# Sequence changes and predicted binding in an antibody Fv against an AlpA family regulator

The target was an AlpA family phage regulatory protein from Burkholderiales, possibly a single domain of the full protein. Proteins of this family are generally small DNA-binding regulators of transcription.

Target sequence: MAEKTNVVSIKPAYLDRHSVAAFVSLSVVAMERAVVAGTFPKPRQLTKQRVGWLVRDVEAWCESRPTSSILPVANCGQRAELVGQALQP

The binder was an antibody Fv, a heavy variable domain (H:) paired with a light one (L:). Its residues are numbered sequentially along each chain, not by an antibody scheme.

Starting design: VH: QVQLVQSGAEVKKPGASVKVSCKASGYTFTDYLMHWVRQAPGQRLEWMGWIFPDDGLTKYSQKFQGRVTITRDTSASTAYMELSSLRSEDTAVYYCAGVDKELGLYGTLAYWGQGTLVTVSS VL: DIQMTQSPSTLSASVGDRVTITCRASQSISYYLAWYQQKPGKAPKLLIYDASNLQSGVPSRFSGSGSGTEFTLTISSLQPDDFATYYCQQDLGQPLTFGQGTKVEIK

Predicted structure:
Amino acid sequence: MAEKTNVVSIKPAYLDRHSVAAFVSLSVVAMERAVVAGTFPKPRQLTKQRVGWLVRDVEAWCESRPTSSILPVANCGQRAELVGQALQP
Amino acid sequence: QVQLVQSGAEVKKPGASVKVSCKASGYTFTDYLMHWVRQAPGQRLEWMGWIFPDDGLTKYSQKFQGRVTITRDTSASTAYMELSSLRSEDTAVYYCAGVDKELGLYGTLAYWGQGTLVTVSS
Amino acid sequence: DIQMTQSPSTLSASVGDRVTITCRASQSISYYLAWYQQKPGKAPKLLIYDASNLQSGVPSRFSGSGSGTEFTLTISSLQPDDFATYYCQQDLGQPLTFGQGTKVEIK
């Protein structure tokens, strides 16, 4: 199915390691530590050699995050244009 | 090729401590979680804890909390497991084990050291 | 803690036999289950990860199936190299826990 008929925007069902970390505003290291701690969803096996995070699992995780009273931390030497509220590592 | 090479067998008396080393090669040591697991003679494998070698963050099995300390030396690509207040029931083979995070595995143990026999006897 | 129970504890079989080993978890672990082979004096070797995925270099006569609380390891045609002890392990949560093992012996 490689026919180009329309511009169809399809929400991905799965995100790779770097994309899921970016999606939730975590570094890859912080996201993987959360997986190990049991506080972030485990990836799914897509093939023997590929893994991905199911977006539905990640979105459920996002919706379960507690509201924080801590203000976003500004980066020294850069203006604070935060991608989102970062989780502590 | 990933290799985990452990220090040699140890004989200890009750009440002593033992420190087992695990030298890693064939991958970037600081990128991968490392586990420690033991096996008493004829018994099942028993998880002891893990370390993130990057910053040294650890988690220990409740059974060993207070007696086990897992550390690393990043410049030597080496992890260490120290078990204190040894008892005869601590006689076991101690393994270090690594994960394959590219396959999404963080607690499934894809790479194993050869094991270190620790014998605790009076 | 999630308890893992294997059956049988010991299994006698001949070369060429189909061998099935069962592992039960005390609560659902989804598909987060690994199988290991261990020979005397050797470290365990990973065979199967995530219930059904064959580790690289493992012969295709090994297969895994199951999800939730019940899992099986199958050796479709037992070979001399397969006489060993097999362990299941859950990877859902910590502490990581292992089954008691199944020793496959020559009949």

The site on the target combined helical residues (Arg17, Val28, Glu32, Arg33, Val35, Val36, Ala37, Asp57), strand residues (Arg44, Gln45, Val51) and loop residues (Lys42, Pro43, Lys48, Gln49, Trp53). It was rich in positive charge, with a small nonpolar patch around Val36 and an acidic residue at Glu32.

In the starting model, H:Leu33, H:Trp50 and H:Phe52 lay against target Val36, while H:Asp54 and H:Asp55 formed salt bridges with target Arg33. In the third heavy-chain loop, CDR-H3, H:Lys101 paired with target Glu32, H:Glu102 with target Arg17, and H:Tyr106 contacted Glu32, Val35, Val36 and Pro43. The light chain covered target Lys42, Arg44, Gln45 and Lys48.

All structures here were modelled, and every statement about binding is a prediction drawn from scoring the modelled interface, not a laboratory measurement. Each variant was compared with the parent, meaning the best design up to that point.

## 1. H:Gly107 to Leu

The first variant carried one replacement in CDR-H3, H:Gly107 to Leu. Its predicted binding was stronger, and it became the parent. Gly107 had made no steady contact with the target, whereas Leu107 lightly touched target Val36 and Lys42. The added nonpolar surface near Val36 probably helped. The gain came despite the loss of light-chain contacts from L:Tyr49 to Lys48 and from L:Asp50 to Gln45.

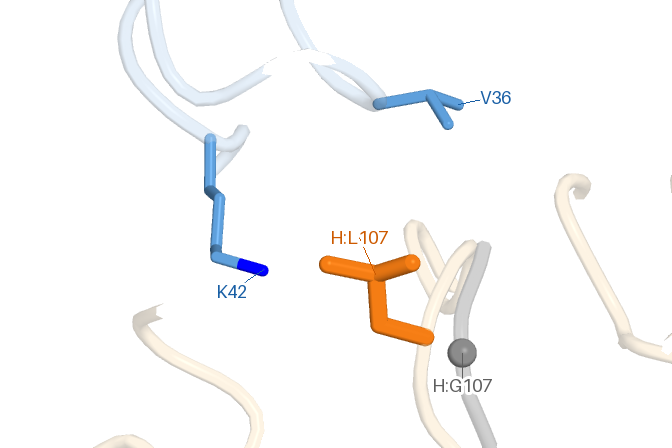
Close-up of H:Gly107 to Leu near target Val36 and Lys42, with the old side chain in gray, the new one in orange and target residues in blue. The close-ups each come from a single predicted structure, whose polar contacts are dashed; a bond that most other predictions lack is treated as absent in the text.

## 2. H:Leu103 to Phe, H:Tyr106 to Leu, L:Ser56 to Asp and L:Leu92 to Gly

This variant combined two CDR-H3 replacements, H:Leu103 to Phe and H:Tyr106 to Leu, with L:Ser56 to Asp in CDR-L2 and L:Leu92 to Gly in CDR-L3. A large loss in binding was predicted, and the parent was retained. In the parent, H:Tyr106 hydrogen-bonded to target Glu32 and packed against Val35, Val36 and Pro43. Leucine cannot form that side-chain hydrogen bond, which may have contributed. The variant could not be placed reliably, however, and the four effects could not be separated.

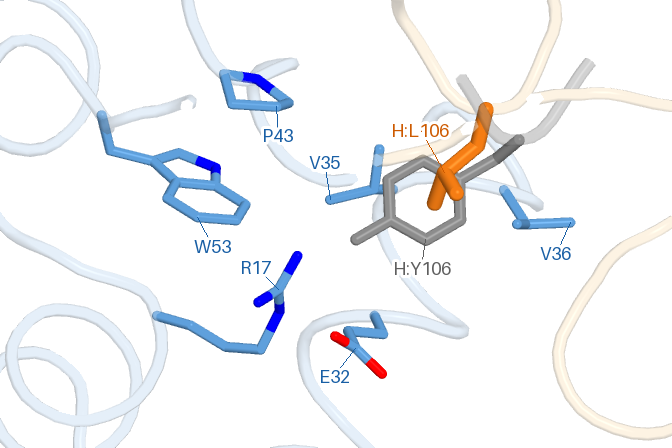
Close-up of H:Tyr106 to Leu, with target Arg17, Glu32, Val35, Val36, Pro43 and Trp53 drawn.

## 3. L:Tyr32 to Asp

In CDR-L1, L:Tyr32 was replaced by Asp. The change was predicted to be neutral, so the parent was kept, with Tyr32 in place. Tyr32 had rested against target Lys42; Asp32 stayed close to the same lysine and added a salt bridge. The new charge pairing may simply have offset the loss of the aromatic ring.

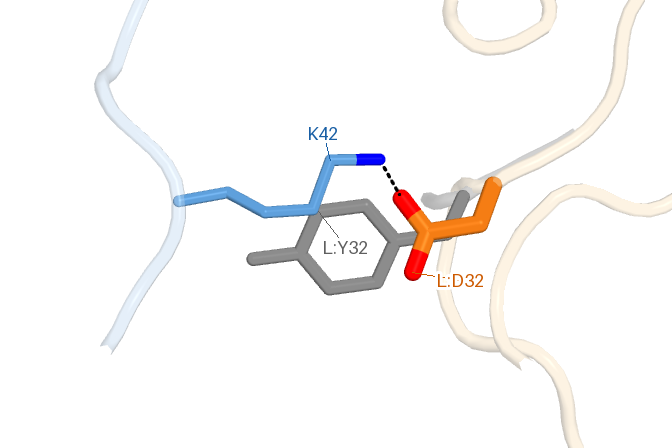
Close-up of L:Tyr32 to Asp beside target Lys42.

## 4. H:Lys101 to Met

The next single replacement, H:Lys101 to Met, lay in CDR-H3. Predicted binding was about the same, and the parent again stood. The backbone hydrogen bond from position 101 to target Arg17 remained. Met101 exchanged the salt bridge with target Glu32 for packing against that residue, and neighbouring H:Glu102 and H:Leu103 gained contacts with Arg17 and Gln49. These gains may have balanced the lost charge pairing.

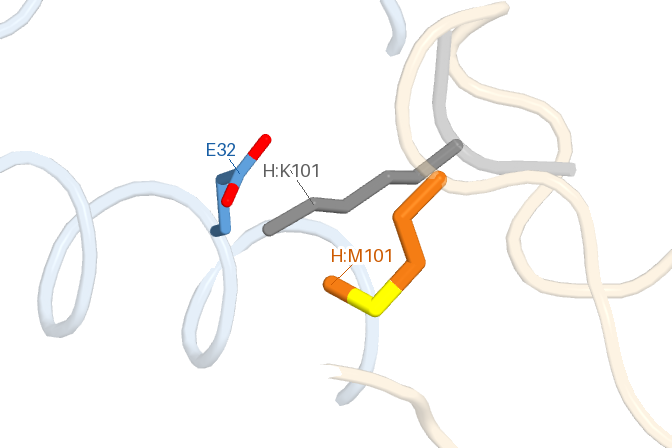
Close-up of H:Lys101 to Met beside target Glu32.

## 5. H:Leu103 to Phe

Here H:Leu103 to Phe was made alone. It was predicted to weaken binding greatly, and the parent did not change. Leu103 had made only light contacts with target Gln45, Lys48, Gln49 and Val51, and no dependable placement was obtained for Phe103. The bulkier aromatic ring may have been too large for this position. The result also showed that this replacement alone was enough for a large predicted loss, although it did not clear the other three changes in variant 2.

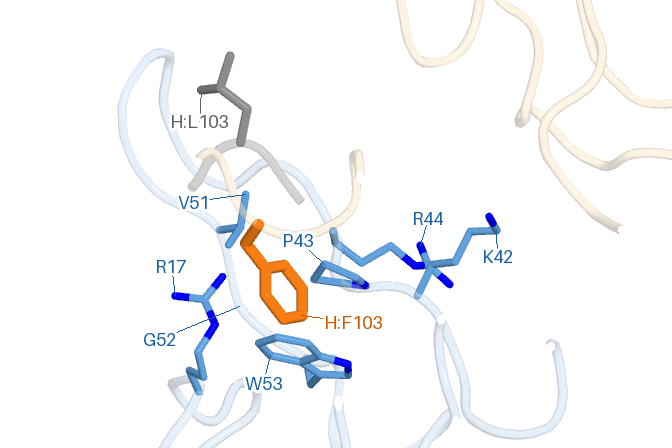
Close-up of H:Leu103 to Phe, with the variant laid onto the earlier design's pose and target Arg17, Lys42, Pro43, Arg44, Val51, Gly52 and Trp53 drawn.

## 6. H:Asp55 to Thr

In CDR-H2, H:Asp55 was replaced by Thr. The change was predicted to be strongly deleterious, and the parent was left as it was. Asp55 had formed a salt bridge with target Arg33. Threonine is uncharged and cannot do so, which probably accounts for at least part of the loss, though the variant's own contacts could not be modelled with confidence.

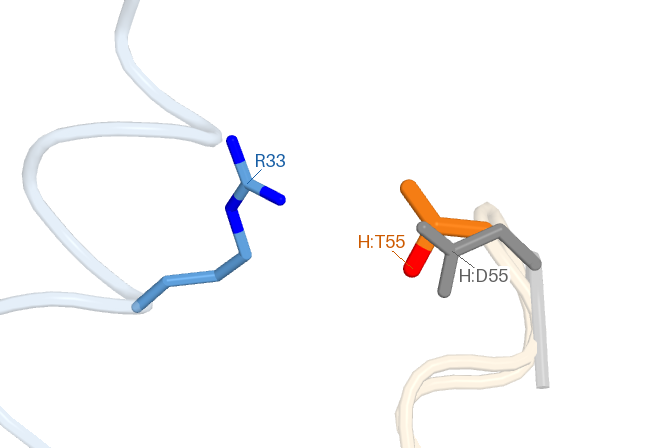
Close-up of H:Asp55 to Thr beside target Arg33.

## 7. H:Lys101 to Glu and H:Leu107 to Gln

Two CDR-H3 replacements were paired: H:Lys101 to Glu and H:Leu107 to Gln. Predicted binding was far weaker, and neither change was carried forward. Lys101 had paired with target Glu32, so Glu101 would have set two negative charges near each other, a likely source of repulsion. Leu107 had only grazed Val36 and Lys42. Neither new side chain was placed confidently, and the share of each replacement remained unknown.

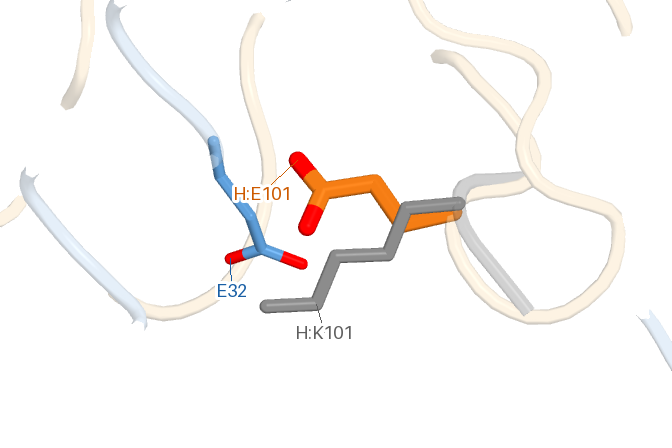
Close-up of H:Lys101 to Glu beside target Glu32, with the variant laid onto the earlier design's pose.

## 8. L:Tyr32 to Asp and L:Tyr49 to Thr

This variant joined L:Tyr32 to Asp in CDR-L1 to L:Tyr49 to Thr in the light-chain framework. A gain was predicted, and the pair entered the parent. Asp32 formed a salt bridge with target Lys42. Thr49 kept only a light contact with Gln45, while nearby L:Asn53 gained a hydrogen bond and packing there. The smaller Thr49 may have left room for Asn53. Asp32 had been neutral alone, so the gain depended on Thr49 or on the combination.

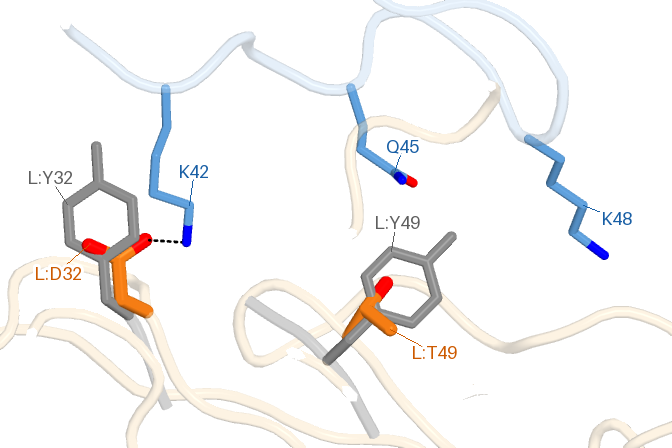
Close-up of L:Tyr32 to Asp and L:Tyr49 to Thr, with target Lys42, Gln45 and Lys48 drawn.

## 9. H:Phe52 to Tyr, H:Gly104 to Asp, H:Tyr106 to Trp and H:Leu107 to Met

Four heavy-chain replacements were made together: H:Phe52 to Tyr in CDR-H2, and H:Gly104 to Asp, H:Tyr106 to Trp and H:Leu107 to Met in CDR-H3. Binding was predicted to diminish greatly, and the parent was unchanged. Phe52 had packed on target Arg33 and Val36, and Tyr106 had bridged Glu32 and the nonpolar patch; Gly104 and Leu107 had made slighter contacts. The larger Trp106 may have fitted poorly, but no reliable pose was available and no single change could be blamed.

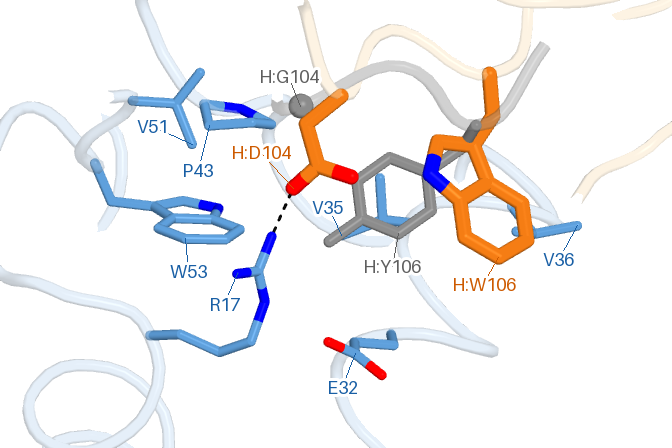
Close-up of H:Tyr106 to Trp and H:Gly104 to Asp, with target Arg17, Glu32, Val35, Val36, Pro43, Val51 and Trp53 drawn.

## 10. H:Leu103 to Trp

H:Leu103 was next replaced by Trp. Predicted binding was weaker, and Leu103 was retained. This variant could be modelled, and it made more contacts: Trp103 packed along target Gln45, Thr47, Lys48 and Gln49 and made a backbone hydrogen bond to Gln45, where Leu103 had packed only on Gln49. The contacts therefore do not explain the loss. A cost in accommodating the large side chain is one possibility.

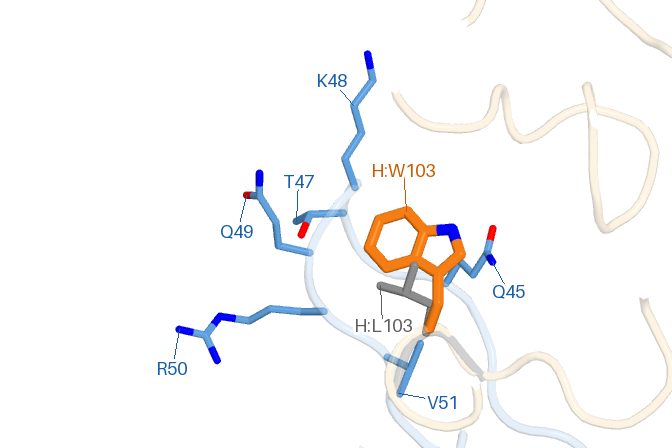
Close-up of H:Leu103 to Trp, with target Gln45, Thr47, Lys48, Gln49, Arg50 and Val51 drawn.

## 11. H:Phe52 to Asn and L:Gln94 to Arg

One replacement fell in each chain: H:Phe52 to Asn in CDR-H2 and L:Gln94 to Arg in CDR-L3. Together they were predicted to be severely deleterious, and the parent stood. Phe52 had packed on target Arg33 and Val36, while the Gln94 side chain had hydrogen-bonded to the backbone of Val36. Asparagine offers much less nonpolar surface, a plausible part of the loss. The pair was not separated, and its pose was uncertain.

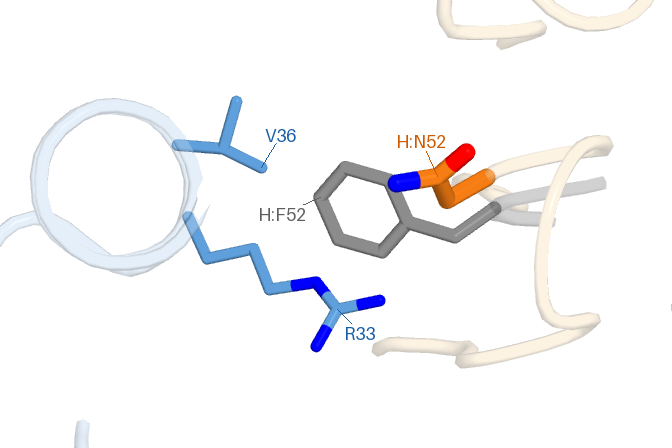
Close-up of H:Phe52 to Asn, with target Arg33 and Val36 drawn.

## 12. L:Gln94 to Tyr

L:Gln94 was then replaced by Tyr alone. The change was predicted to boost binding and was carried into the parent. Tyr94 preserved the side-chain hydrogen bond to the backbone of target Val36 and added packing against Val36 and Ala37. Its aromatic ring probably suited this nonpolar surface while its hydroxyl retained polar character.

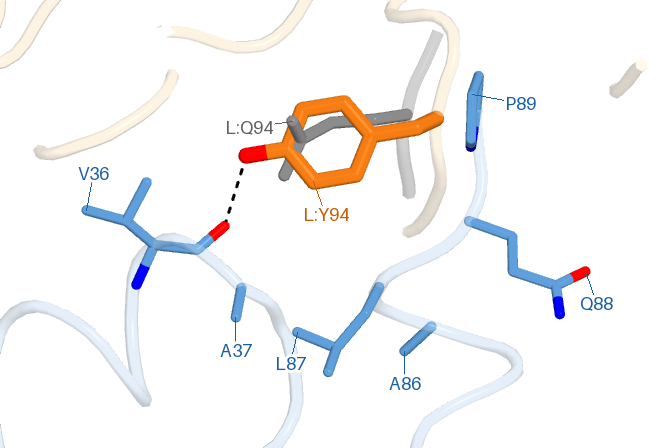
Close-up of L:Gln94 to Tyr, with the old binder laid onto the new pose and target Val36, Ala37, Ala86, Leu87, Gln88 and Pro89 drawn.

## 13. L:Thr49 to Tyr

This variant restored the original framework residue, L:Thr49 to Tyr. A loss was predicted, and Thr49 was kept. Tyr49 hydrogen-bonded to and packed on target Gln45, which Thr49 only brushed, so the local contacts do not account for the result. It did show that threonine was favored at this position once Asp32 was present.

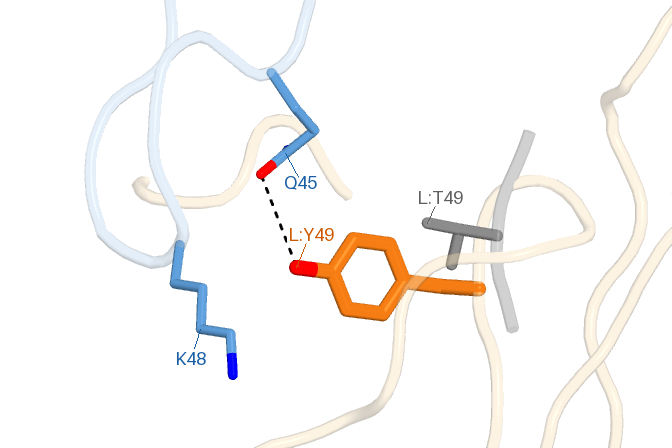
Close-up of L:Thr49 to Tyr, with target Gln45 and Lys48 drawn.

## 14. H:Lys101 to Arg

At H:Lys101, Arg was introduced. Predicted binding was stronger, and Arg101 joined the parent. It kept the salt bridge with target Glu32 and the backbone hydrogen bond to Arg17. However, its positive charge lay close to Arg17, the H:Glu102 salt bridge with Arg17 was lost, and H:Tyr106 no longer packed on Pro43. The contacts do not clearly explain the gain.

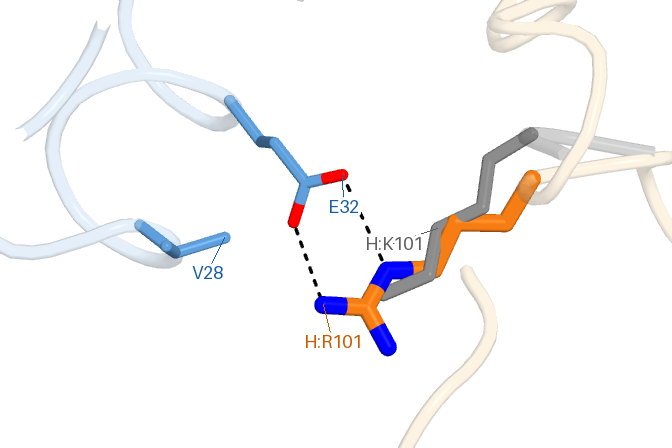
Close-up of H:Lys101 to Arg, with target Val28 and Glu32 drawn.

## 15. H:Glu102 to Lys

The neighbouring residue, H:Glu102, was replaced by Lys. A large loss was predicted, and the parent kept Glu102. In the parent, Glu102 lightly touched target Arg17 and Val51. Reversing its charge would have placed a positive group near Arg17, so repulsion probably contributed, although the variant had no trustworthy pose.

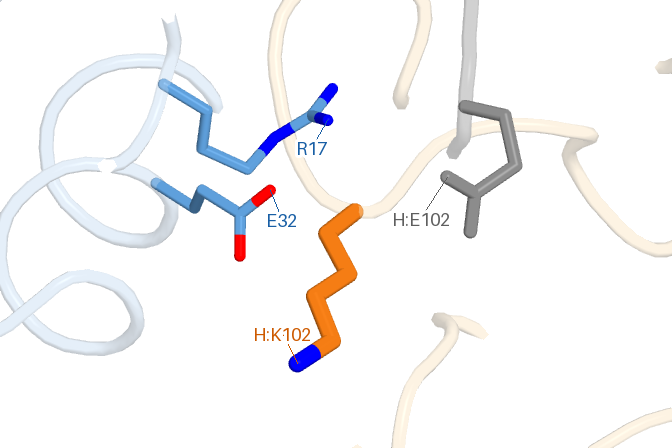
Close-up of H:Glu102 to Lys, with the variant laid onto the earlier design's pose and target Arg17 and Glu32 drawn.

## 16. H:Tyr32 to Asp, H:Leu57 to Asp, H:Val99 to Thr and L:Leu54 to Asp

Four replacements were combined: H:Tyr32 to Asp in CDR-H1, H:Leu57 to Asp in CDR-H2, H:Val99 to Thr in CDR-H3 and L:Leu54 to Asp in CDR-L2. The set was predicted to strengthen binding and became the parent. H:Asp57 lay lightly against target Arg33, and L:Asp54 against Gln45 and Lys48; H:32 and H:99 made no steady contact before or after. Added negative charge near a basic surface may have helped, but no one change can be credited. H:Glu102 also regained its salt bridge with Arg17, and H:Tyr106 its packing on Pro43.

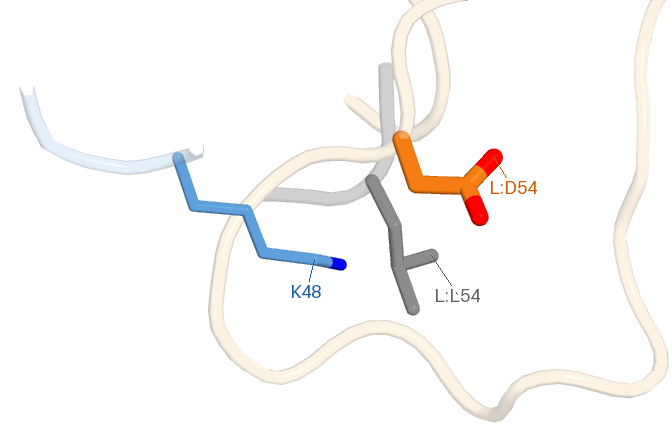
Close-up of L:Leu54 to Asp beside target Lys48.

## The best design and what the target favored

The design from variant 16 was the overall best, with predicted binding far stronger than that of the starting design.

Final design: VH: QVQLVQSGAEVKKPGASVKVSCKASGYTFTDDLMHWVRQAPGQRLEWMGWIFPDDGDTKYSQKFQGRVTITRDTSASTAYMELSSLRSEDTAVYYCAGTDRELGLYLTLAYWGQGTLVTVSS VL: DIQMTQSPSTLSASVGDRVTITCRASQSISYDLAWYQQKPGKAPKLLITDASNDQSGVPSRFSGSGSGTEFTLTISSLQPDDFATYYCQQDLGYPLTFGQGTKVEIK

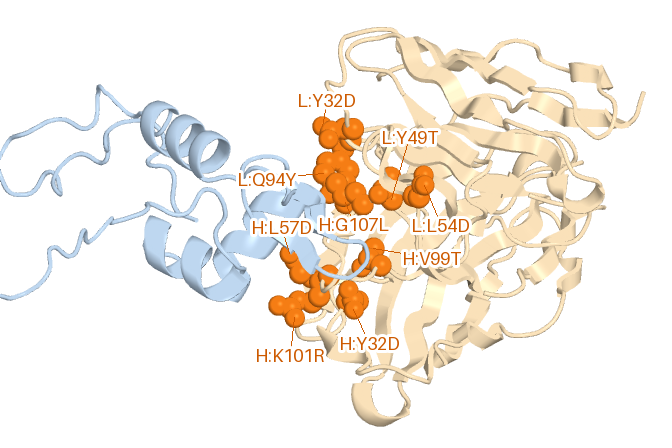
The whole final complex, with the target in pale blue, the binder in pale orange and side chains that differ from the start as orange spheres.

The predictions favored acidic side chains facing the target's basic residues. H:Asp55 opposite Arg33 and H:Glu102 opposite Arg17 had the clearest support, since replacing either alone brought a large predicted loss. H:Asp54 also paired with Arg33 but was never varied. L:Asp32 suited Lys42 when Thr49 accompanied it, though it was neutral alone. At H:101, opposite Glu32, arginine was preferred to lysine; methionine matched lysine, and glutamate appeared only in a failing pair.

Around Val36, the predictions favored L:Tyr94 over glutamine and H:Leu107 over glycine. H:Phe52 and H:Tyr106 also seemed worth keeping, but their replacements were tested only within groups. Size needed restraint elsewhere: H:103 favored leucine over phenylalanine or tryptophan, and L:49 favored threonine over tyrosine, even where the larger residue made more contacts. A binder for this site should therefore match charge closely, cover the Val36 patch with nonpolar or aromatic groups, and avoid reversed charges and unneeded bulk.